# Tuning a minibinder against a GHMP kinase domain protein

The starting design is a 67-residue, four-helix minibinder set against a GHMP kinase N-terminal domain-containing protein from Flavobacteriales.

Starting design: MKTDEEIEKLVEKHFEEISKVFSIPAFEFLMNYFGSPSVSEDRVERFFDAKGFSDEQLDLFLDLRKE

Target: MVADAQYIHSPGKLMLTGEYFVLDGAKTLAVPTVLGQSFQCIEEQSTIPLLIWNAYHLEKLWLSFTVNYRTWEIIATNDIEATDFIVNTLKIIQKKSKTKLQENIQYSISTRLEFPSDYGLGSSSTLMTNLGKWANIDAFELNAQALGGSGYDIAVAICQKPIIYALKAQKPTYTEVQFSPTFRDEIIFIHLGKKQNSREGIKKYRTKEKSEKLILQINDLTEETLLCDDIATFSELMVQHENIVSHFLEIPTAKALLFPECPVFIKSLGAWGGDFVMSRKFNGYQDYFASKNITTILDWKTLIKG

Backbone model:
Amino acid sequence: MVADAQYIHSPGKLMLTGEYFVLDGAKTLAVPTVLGQSFQCIEEQSTIPLLIWNAYHLEKLWLSFTVNYRTWEIIATNDIEATDFIVNTLKIIQKKSKTKLQENIQYSISTRLEFPSDYGLGSSSTLMTNLGKWANIDAFELNAQALGGSGYDIAVAICQKPIIYALKAQKPTYTEVQFSPTFRDEIIFIHLGKKQNSREGIKKYRTKEKSEKLILQINDLTEETLLCDDIATFSELMVQHENIVSHFLEIPTAKALLFPECPVFIKSLGAWGGDFVMSRKFNGYQDYFASKNITTILDWKTLIKG
Amino acid sequence: MKTDEEIEKLVEKHFEEISKVFSIPAFEFLMNYFGSPSVSEDRVERFFDAKGFSDEQLDLFLDLRKE
């Protein structure tokens, strides 16, 4: 029996500007994260076309199944709903790939998410990108068929570099950019640890009309942020972005709700009330955030790749 | 539990909105397993988090399953 092993890794992502509005064609600045998802596959010659799947969140095995990929019979699983979802993705791969899920091979796949799932750094996008690389198929097409979404996180995972991303006629367009601001050591990321309030903002975004003027304002902020070379200007741009979103959604900013005494900017990343906010260091910031029951503060070089 | 006909009608009614954030097959899959309001929002949220669905996907799903 001959075994062949393959290892693939994709970084996670953060969207720094353009949150929500990317769905309506706004330009977004997105960056890769140090942590991501690993994918390992061991292939063995076999007359029985089995696929064995073991998925880890950090050190914890959370999904394990065995499937026959000729008949798609699930032989064993610890979670039928999660298994059926992955099996549907594997069926798409079998149809598209010229090289994978061909009979006479047993596949043993292990995946490992390197961050807690509540960080929002791209558990599905890193998986879809890894699967696309593994099967030699287009990860954007795989994601579009298996999940949907804007696709910016796929673009980040593929590029592994900062990008400007936009949907043009519902199609991904992106450009690799240089974004390594000189003030990056002053930037911090605060994990909120609570996800309950993001739904109100998302529902309001969905139900409100988006003007071309609003999209262009976000585009301008994205471009100014990309070119920004000092922390004071960056802070002003982040406050402007927060205020535009706050006025559009008719929801107070994260600063007003959660950190009213904070002397510097607070910028929501992703859905409001959920994953991370971005800020800058100030005298006593660790004690301030600890007083707000924050347990996780990350600096730029710990979180951002490159 | 929603029937196949109910899911089809929901997709037809909201096609543009759904297709912005889901593949149609993914949305139909999720409706088949989690489309009944008797399935708690907390259980849906845990599945979406575990699978890496976005908050946008979660909100639209929870809103439309009420129909």

Binder helices 2 and 3 cover the target's Glu81 to Phe85, the loop after helix 1 follows the target backbone around Leu147, and helix 4 faces the target's basic stretch from Arg199 to Arg206. Residues numbered above 67 belong to the target; the others are the binder's unless stated.

Every structure, gain, loss and neutral result here is a computed estimate, not a measurement. Each design is compared with its parent, the best design so far.

## 1. S23N+Y33R+K66D

Ser23 hydrogen-bonds to the Gln145 and Leu147 backbones, Tyr33 touches Glu81 and Asp84, and Lys66 sits near Arg199. Do these mutations improve binding?

Prediction: No, it binds far worse. No reliable pose emerges, so the contacts cannot say which mutation is responsible.

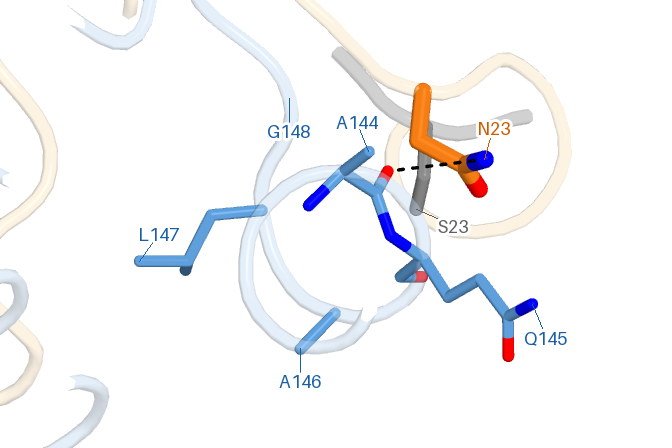
S23N near target Gln145 and Leu147, with the old side chain gray, the new one orange and target residues blue. Here and below, any dashes link polar atoms that lie close in one sampled model; the text counts only contacts that most of the models share.

## 2. K66L

Lys66 puts a positive charge beside the positive Arg199. Does K66L improve or worsen binding?

Prediction: It worsens it. The binder's placement becomes uncertain, leaving unexplained why removing an apparent repulsion hurts.

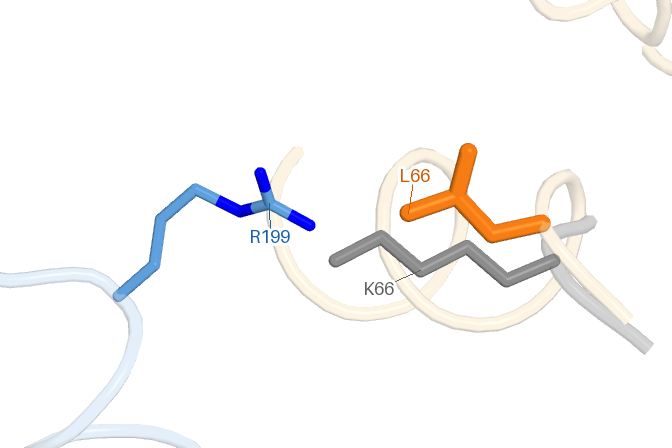
K66L beside target Arg199.

## 3. Y33R+F47H+K51I

Tyr33 hydrogen-bonds to Asp84, Phe47 rests on Glu81 and Ala82, and Lys51 lies against the target's Trp62 and Phe85. In brief, what happens to binding?

Prediction: A large improvement, making this the parent. Arg33 forms a salt bridge with Asp84, His47 keeps Glu81, and Ile51 meets Ala82 and Phe85. Pairing charges and removing lysine from a hydrophobic patch may both help, though neither is isolated.

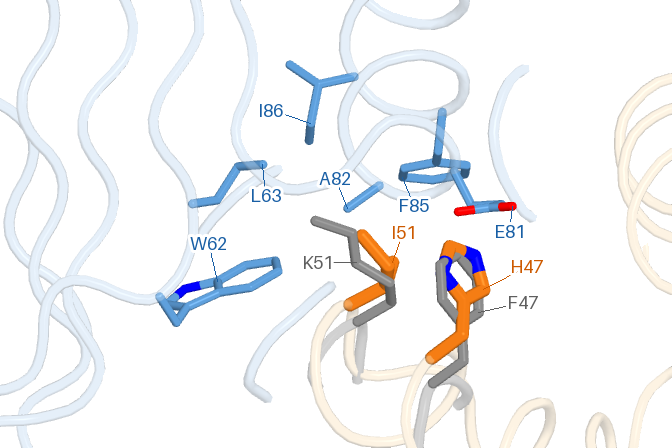
K51I and F47H near target Trp62, Glu81, Ala82 and Phe85.

## 4. I51M

Ile51, in helix 3, touches Ala82 and Phe85. Does I51M make the design bind better?

Prediction: Yes, binding goes up, and Met51 is carried forward. It keeps those contacts and adds the target's Trp62 and Ile86. Its longer, unbranched side chain probably fills this patch more fully.

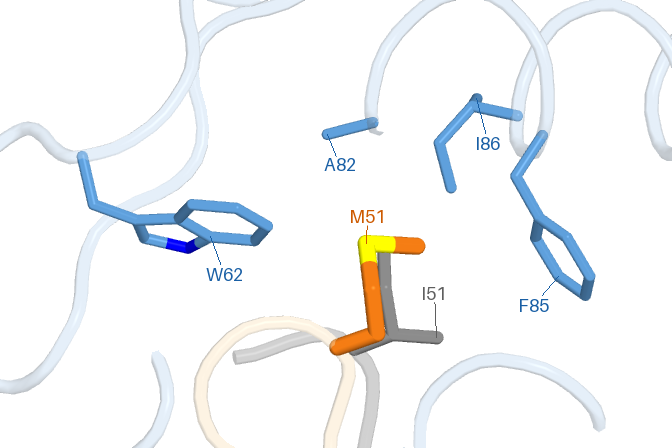
I51M among target Trp62, Ala82, Phe85 and Ile86.

## 5. H47F+D59F+L62I

His47 touches Glu81 and Ala82. In helix 4, Asp59 pairs with Arg206 and Leu62 grazes Arg199. Do these mutations help or hurt binding?

Prediction: They help, and this becomes the parent. Phe47 and Ile62 keep the same partners, while Phe59 lies against Arg199 and Ile202. Extra nonpolar contact may contribute, but no single mutation can take the credit.

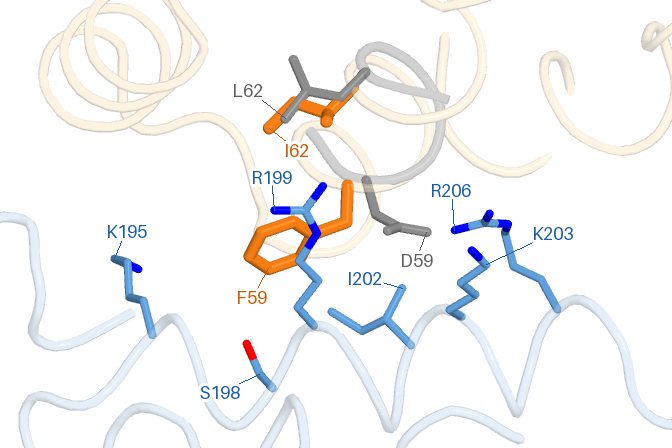
D59F and L62I near target Arg199, Ile202 and Arg206.

## 6. D49S+E56W+I62E

Asp49 hydrogen-bonds to Ser117, Glu56 touches Ile202, and Ile62 skims Arg199. What is the effect on binding?

Prediction: Essentially none, so the parent stays. Ser49 keeps the hydrogen bond, Glu62 remains peripheral, and Trp56 spreads over the target's Tyr20, Leu23, Ile202, Tyr205 and Arg206. A wider footprint does not guarantee a gain.

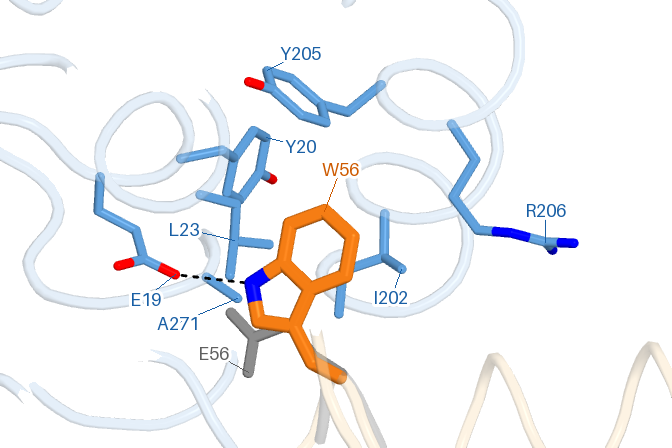
E56W among target Tyr20, Leu23, Ile202 and Tyr205.

## 7. F29Y+F34I+F53L

In helix 2, Phe29 covers Asp84 and Phe85, and Phe34 touches Glu81. Loop residue Phe53 spans Phe85 and Leu147. Does replacing them strengthen binding?

Prediction: No, it binds far worse. Tyr29 hydrogen-bonds to the Asp84 backbone and Ile34 keeps Glu81, but neither Tyr29 nor Leu53 reaches Phe85. Uncovering that ring is a plausible cost.

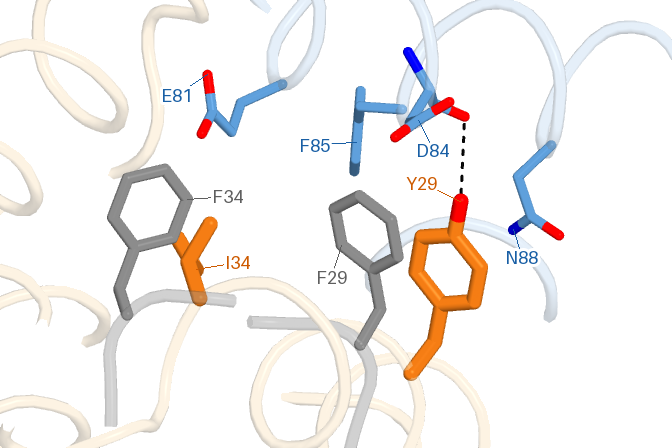
F29Y and F34I near target Glu81, Asp84 and Phe85.

## 8. K20R

Lys20, in helix 1, forms a salt bridge with the target's Asp24. Does K20R improve or worsen binding?

Prediction: Neither; it looks neutral, and Lys20 stays. Arginine makes the same bridge, suggesting that either positive side chain serves.

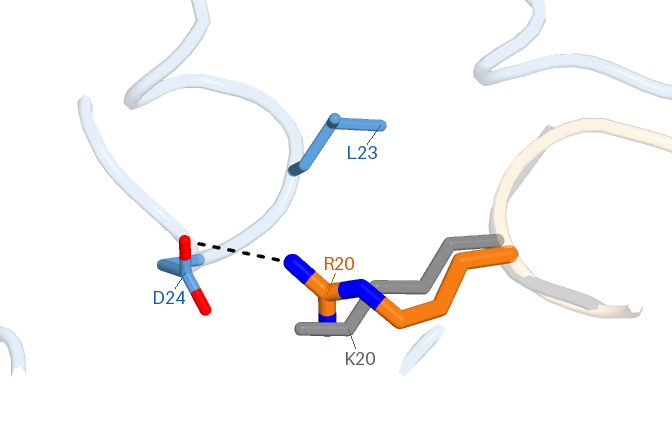
K20R beside target Leu23 and Asp24.

## 9. S23G+A26Q+F47Y

Ser23 holds the backbone at Gln145 and Leu147, Ala26 sits against Leu147, and Phe47 covers Glu81 and Ala82. How does binding respond?

Prediction: A steep decline. The model finds no dependable placement. Glycine might loosen the loop and glutamine might crowd Leu147, but no contacts confirm either idea.

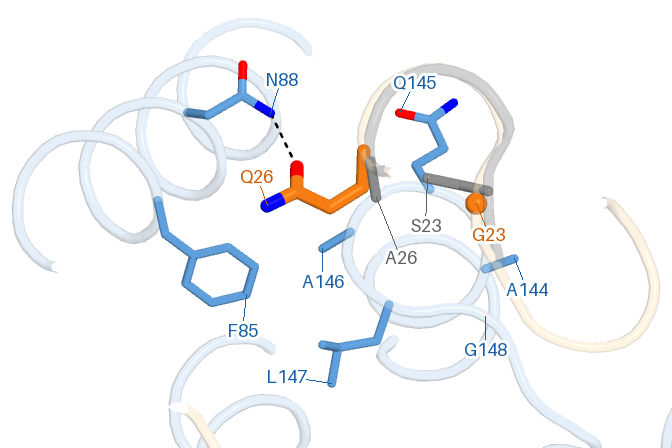
S23G and A26Q near target Phe85, Gln145 and Leu147.

## 10. S23G+A50R+F59D

Ser23 contacts Gln145 and Leu147, Ala50 meets the target's His57 and Trp62, and Phe59 covers Arg199 and Ile202. Does this combination bind better?

Prediction: No, it binds worse. Arg50 pairs with Asp79 and Glu81, and Asp59 with Arg199, Lys203 and Arg206. Gly23, however, loses Gln145, and Asp49 loses Ser117. Those hydrogen bonds may matter more than the added salt bridges.

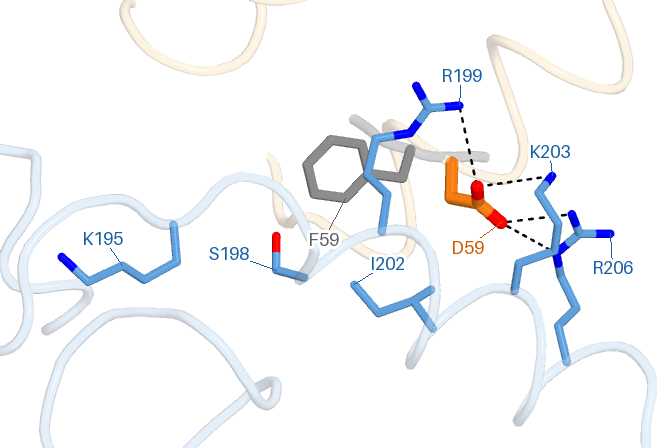
F59D facing target Arg199, Lys203 and Arg206.

## 11. F59D

Phe59 rests on Arg199 and Ile202. Does F59D alone raise or lower binding?

Prediction: Neither; it stays about the same, and Phe59 is retained. Asp59 touches Ile202 and Lys203 and pairs with Arg206, while Asp63 gains a bridge to Lys203. Charge pairing apparently substitutes for the ring's packing.

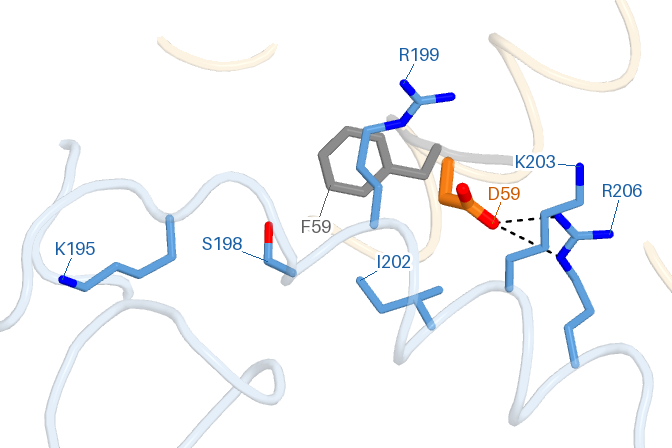
F59D near target Ile202, Lys203 and Arg206.

## 12. S23N+P25M+A26Y

Ser23 bonds to the target's backbone, Pro25 brushes Gln145, and Ala26 touches Leu147. What is the consequence for binding?

Prediction: A large decline. Tyr26 reaches Phe85, Met25 finds no steady partner, and the backbone hydrogen bonds from position 23 to Leu147 and Val21 to Gly149 disappear. The bulkier side chains probably disturb this close backbone pairing.

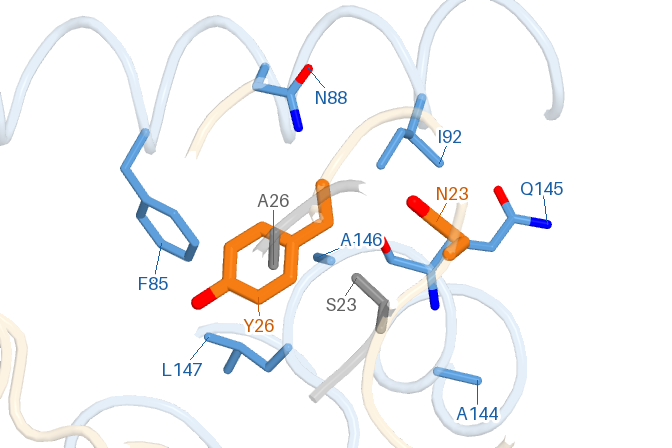
S23N and A26Y near target Phe85, Gln145 and Leu147.

## 13. R43E+M51F+F59D

Arg43 grazes Glu81, Met51 fills the patch around Phe85, and Phe59 covers Arg199 and Ile202. Do these mutations increase binding?

Prediction: No, it goes down. Phe51 keeps methionine's partners and adds a backbone bond to Ser124, while Glu43 makes no lasting contact. Since F59D alone looks neutral, suspicion falls on a negative charge near Glu81 or a rigid ring at 51.

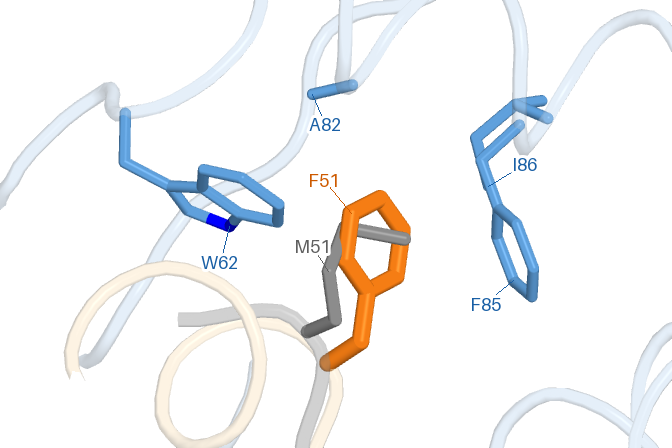
M51F among target Trp62, Ala82, Phe85 and Ile86.

## 14. E17R+F29Y+F59L

Glu17, in helix 1, pairs with Arg206, Phe29 covers Asp84 and Phe85, and Phe59 touches Arg199 and Ile202. Does binding improve or worsen?

Prediction: It worsens. Leu59 keeps its neighbours, but Arg17 faces Arg206 with a like charge, and Tyr29 again leaves Phe85. Either could contribute, as could the lost salt bridges of Lys20 and Glu41.

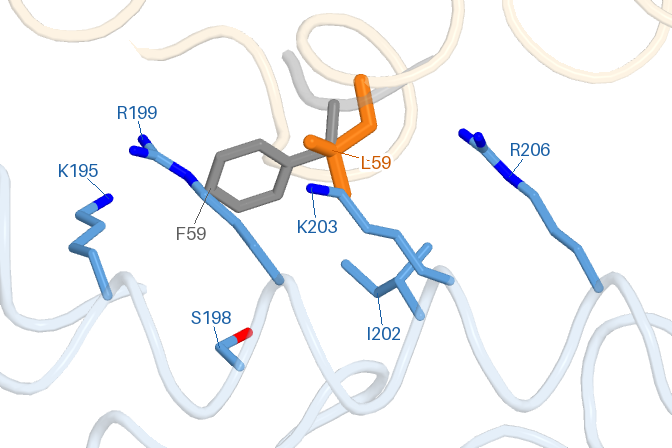
F59L near target Arg199, Ile202 and Lys203.

## 15. R33K+F47M+F53L

Arg33 touches Glu81 and pairs with Asp84, Phe47 covers Glu81 and Ala82, and Phe53 spans Phe85 and Leu147. In short, how does binding change?

Prediction: A sharp decline. Lys33 keeps the salt bridge, but it and Met47 leave Glu81. Leu53 loses Phe85, and Met51 loses the target's Trp62 and Ala82. Packing seems to loosen across the whole patch.

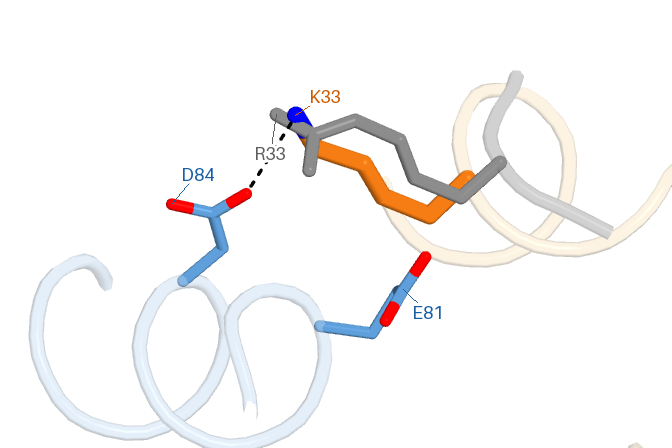
R33K beside target Glu81 and Asp84.

## 16. K20E+M51V+F59I

Lys20 pairs with the target's Asp24, Met51 fills the hydrophobic patch, and Phe59 rests on Arg199 and Ile202. Does this set make the design bind better?

Prediction: No, it binds worse. Ile59 keeps its partners, but Glu20 loses the bridge and Val51 reaches only Phe85. Charge reversal and a shorter side chain are both likely costs.

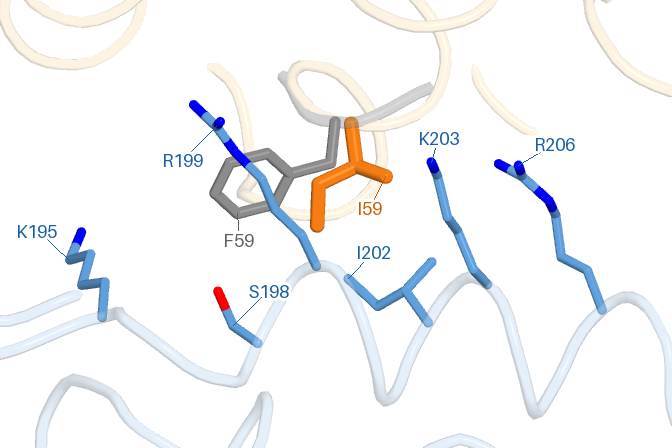
F59I near target Arg199, Ile202 and Lys203.

## What this target wants

Design 5 is the best overall, predicted to bind far better than the start. Its net mutations are Y33R+K51M+D59F+L62I.

Final design: MKTDEEIEKLVEKHFEEISKVFSIPAFEFLMNRFGSPSVSEDRVERFFDAMGFSDEQLFLFIDLRKE

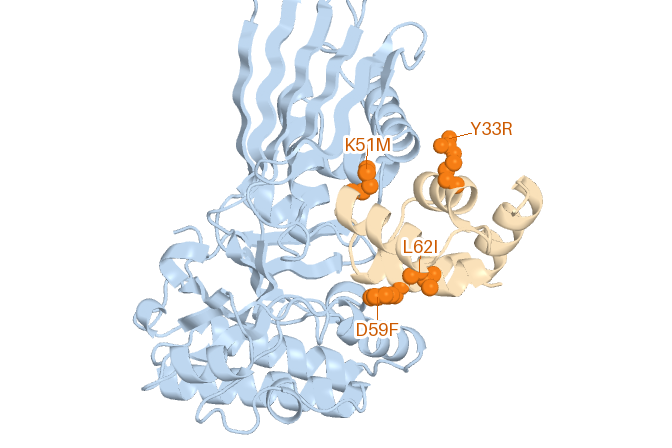
The final complex, with the target pale blue, the binder pale orange and side chains that differ from the start as orange spheres.

The predictions favor thorough hydrophobic cover around the target's Phe85. The clearest evidence is at binder position 51, where methionine beats isoleucine. Phe29 and Phe53 also look worth keeping, although their replacements only appear alongside other mutations.

Along the target's Gln145 to Gly149, the predictions favor small Ser23 and Ala26 with intact backbone hydrogen bonds. Designs with bulk there, or glycine at 23, fare worse.

The favored designs also match charges: Arg33 with Asp84, lysine or arginine at 20 with the target's Asp24, and Glu17 with Arg206. Position 59 accepts phenylalanine or aspartate about equally. Charge reversals at 17 and 20 look best avoided, as does leucine at 66.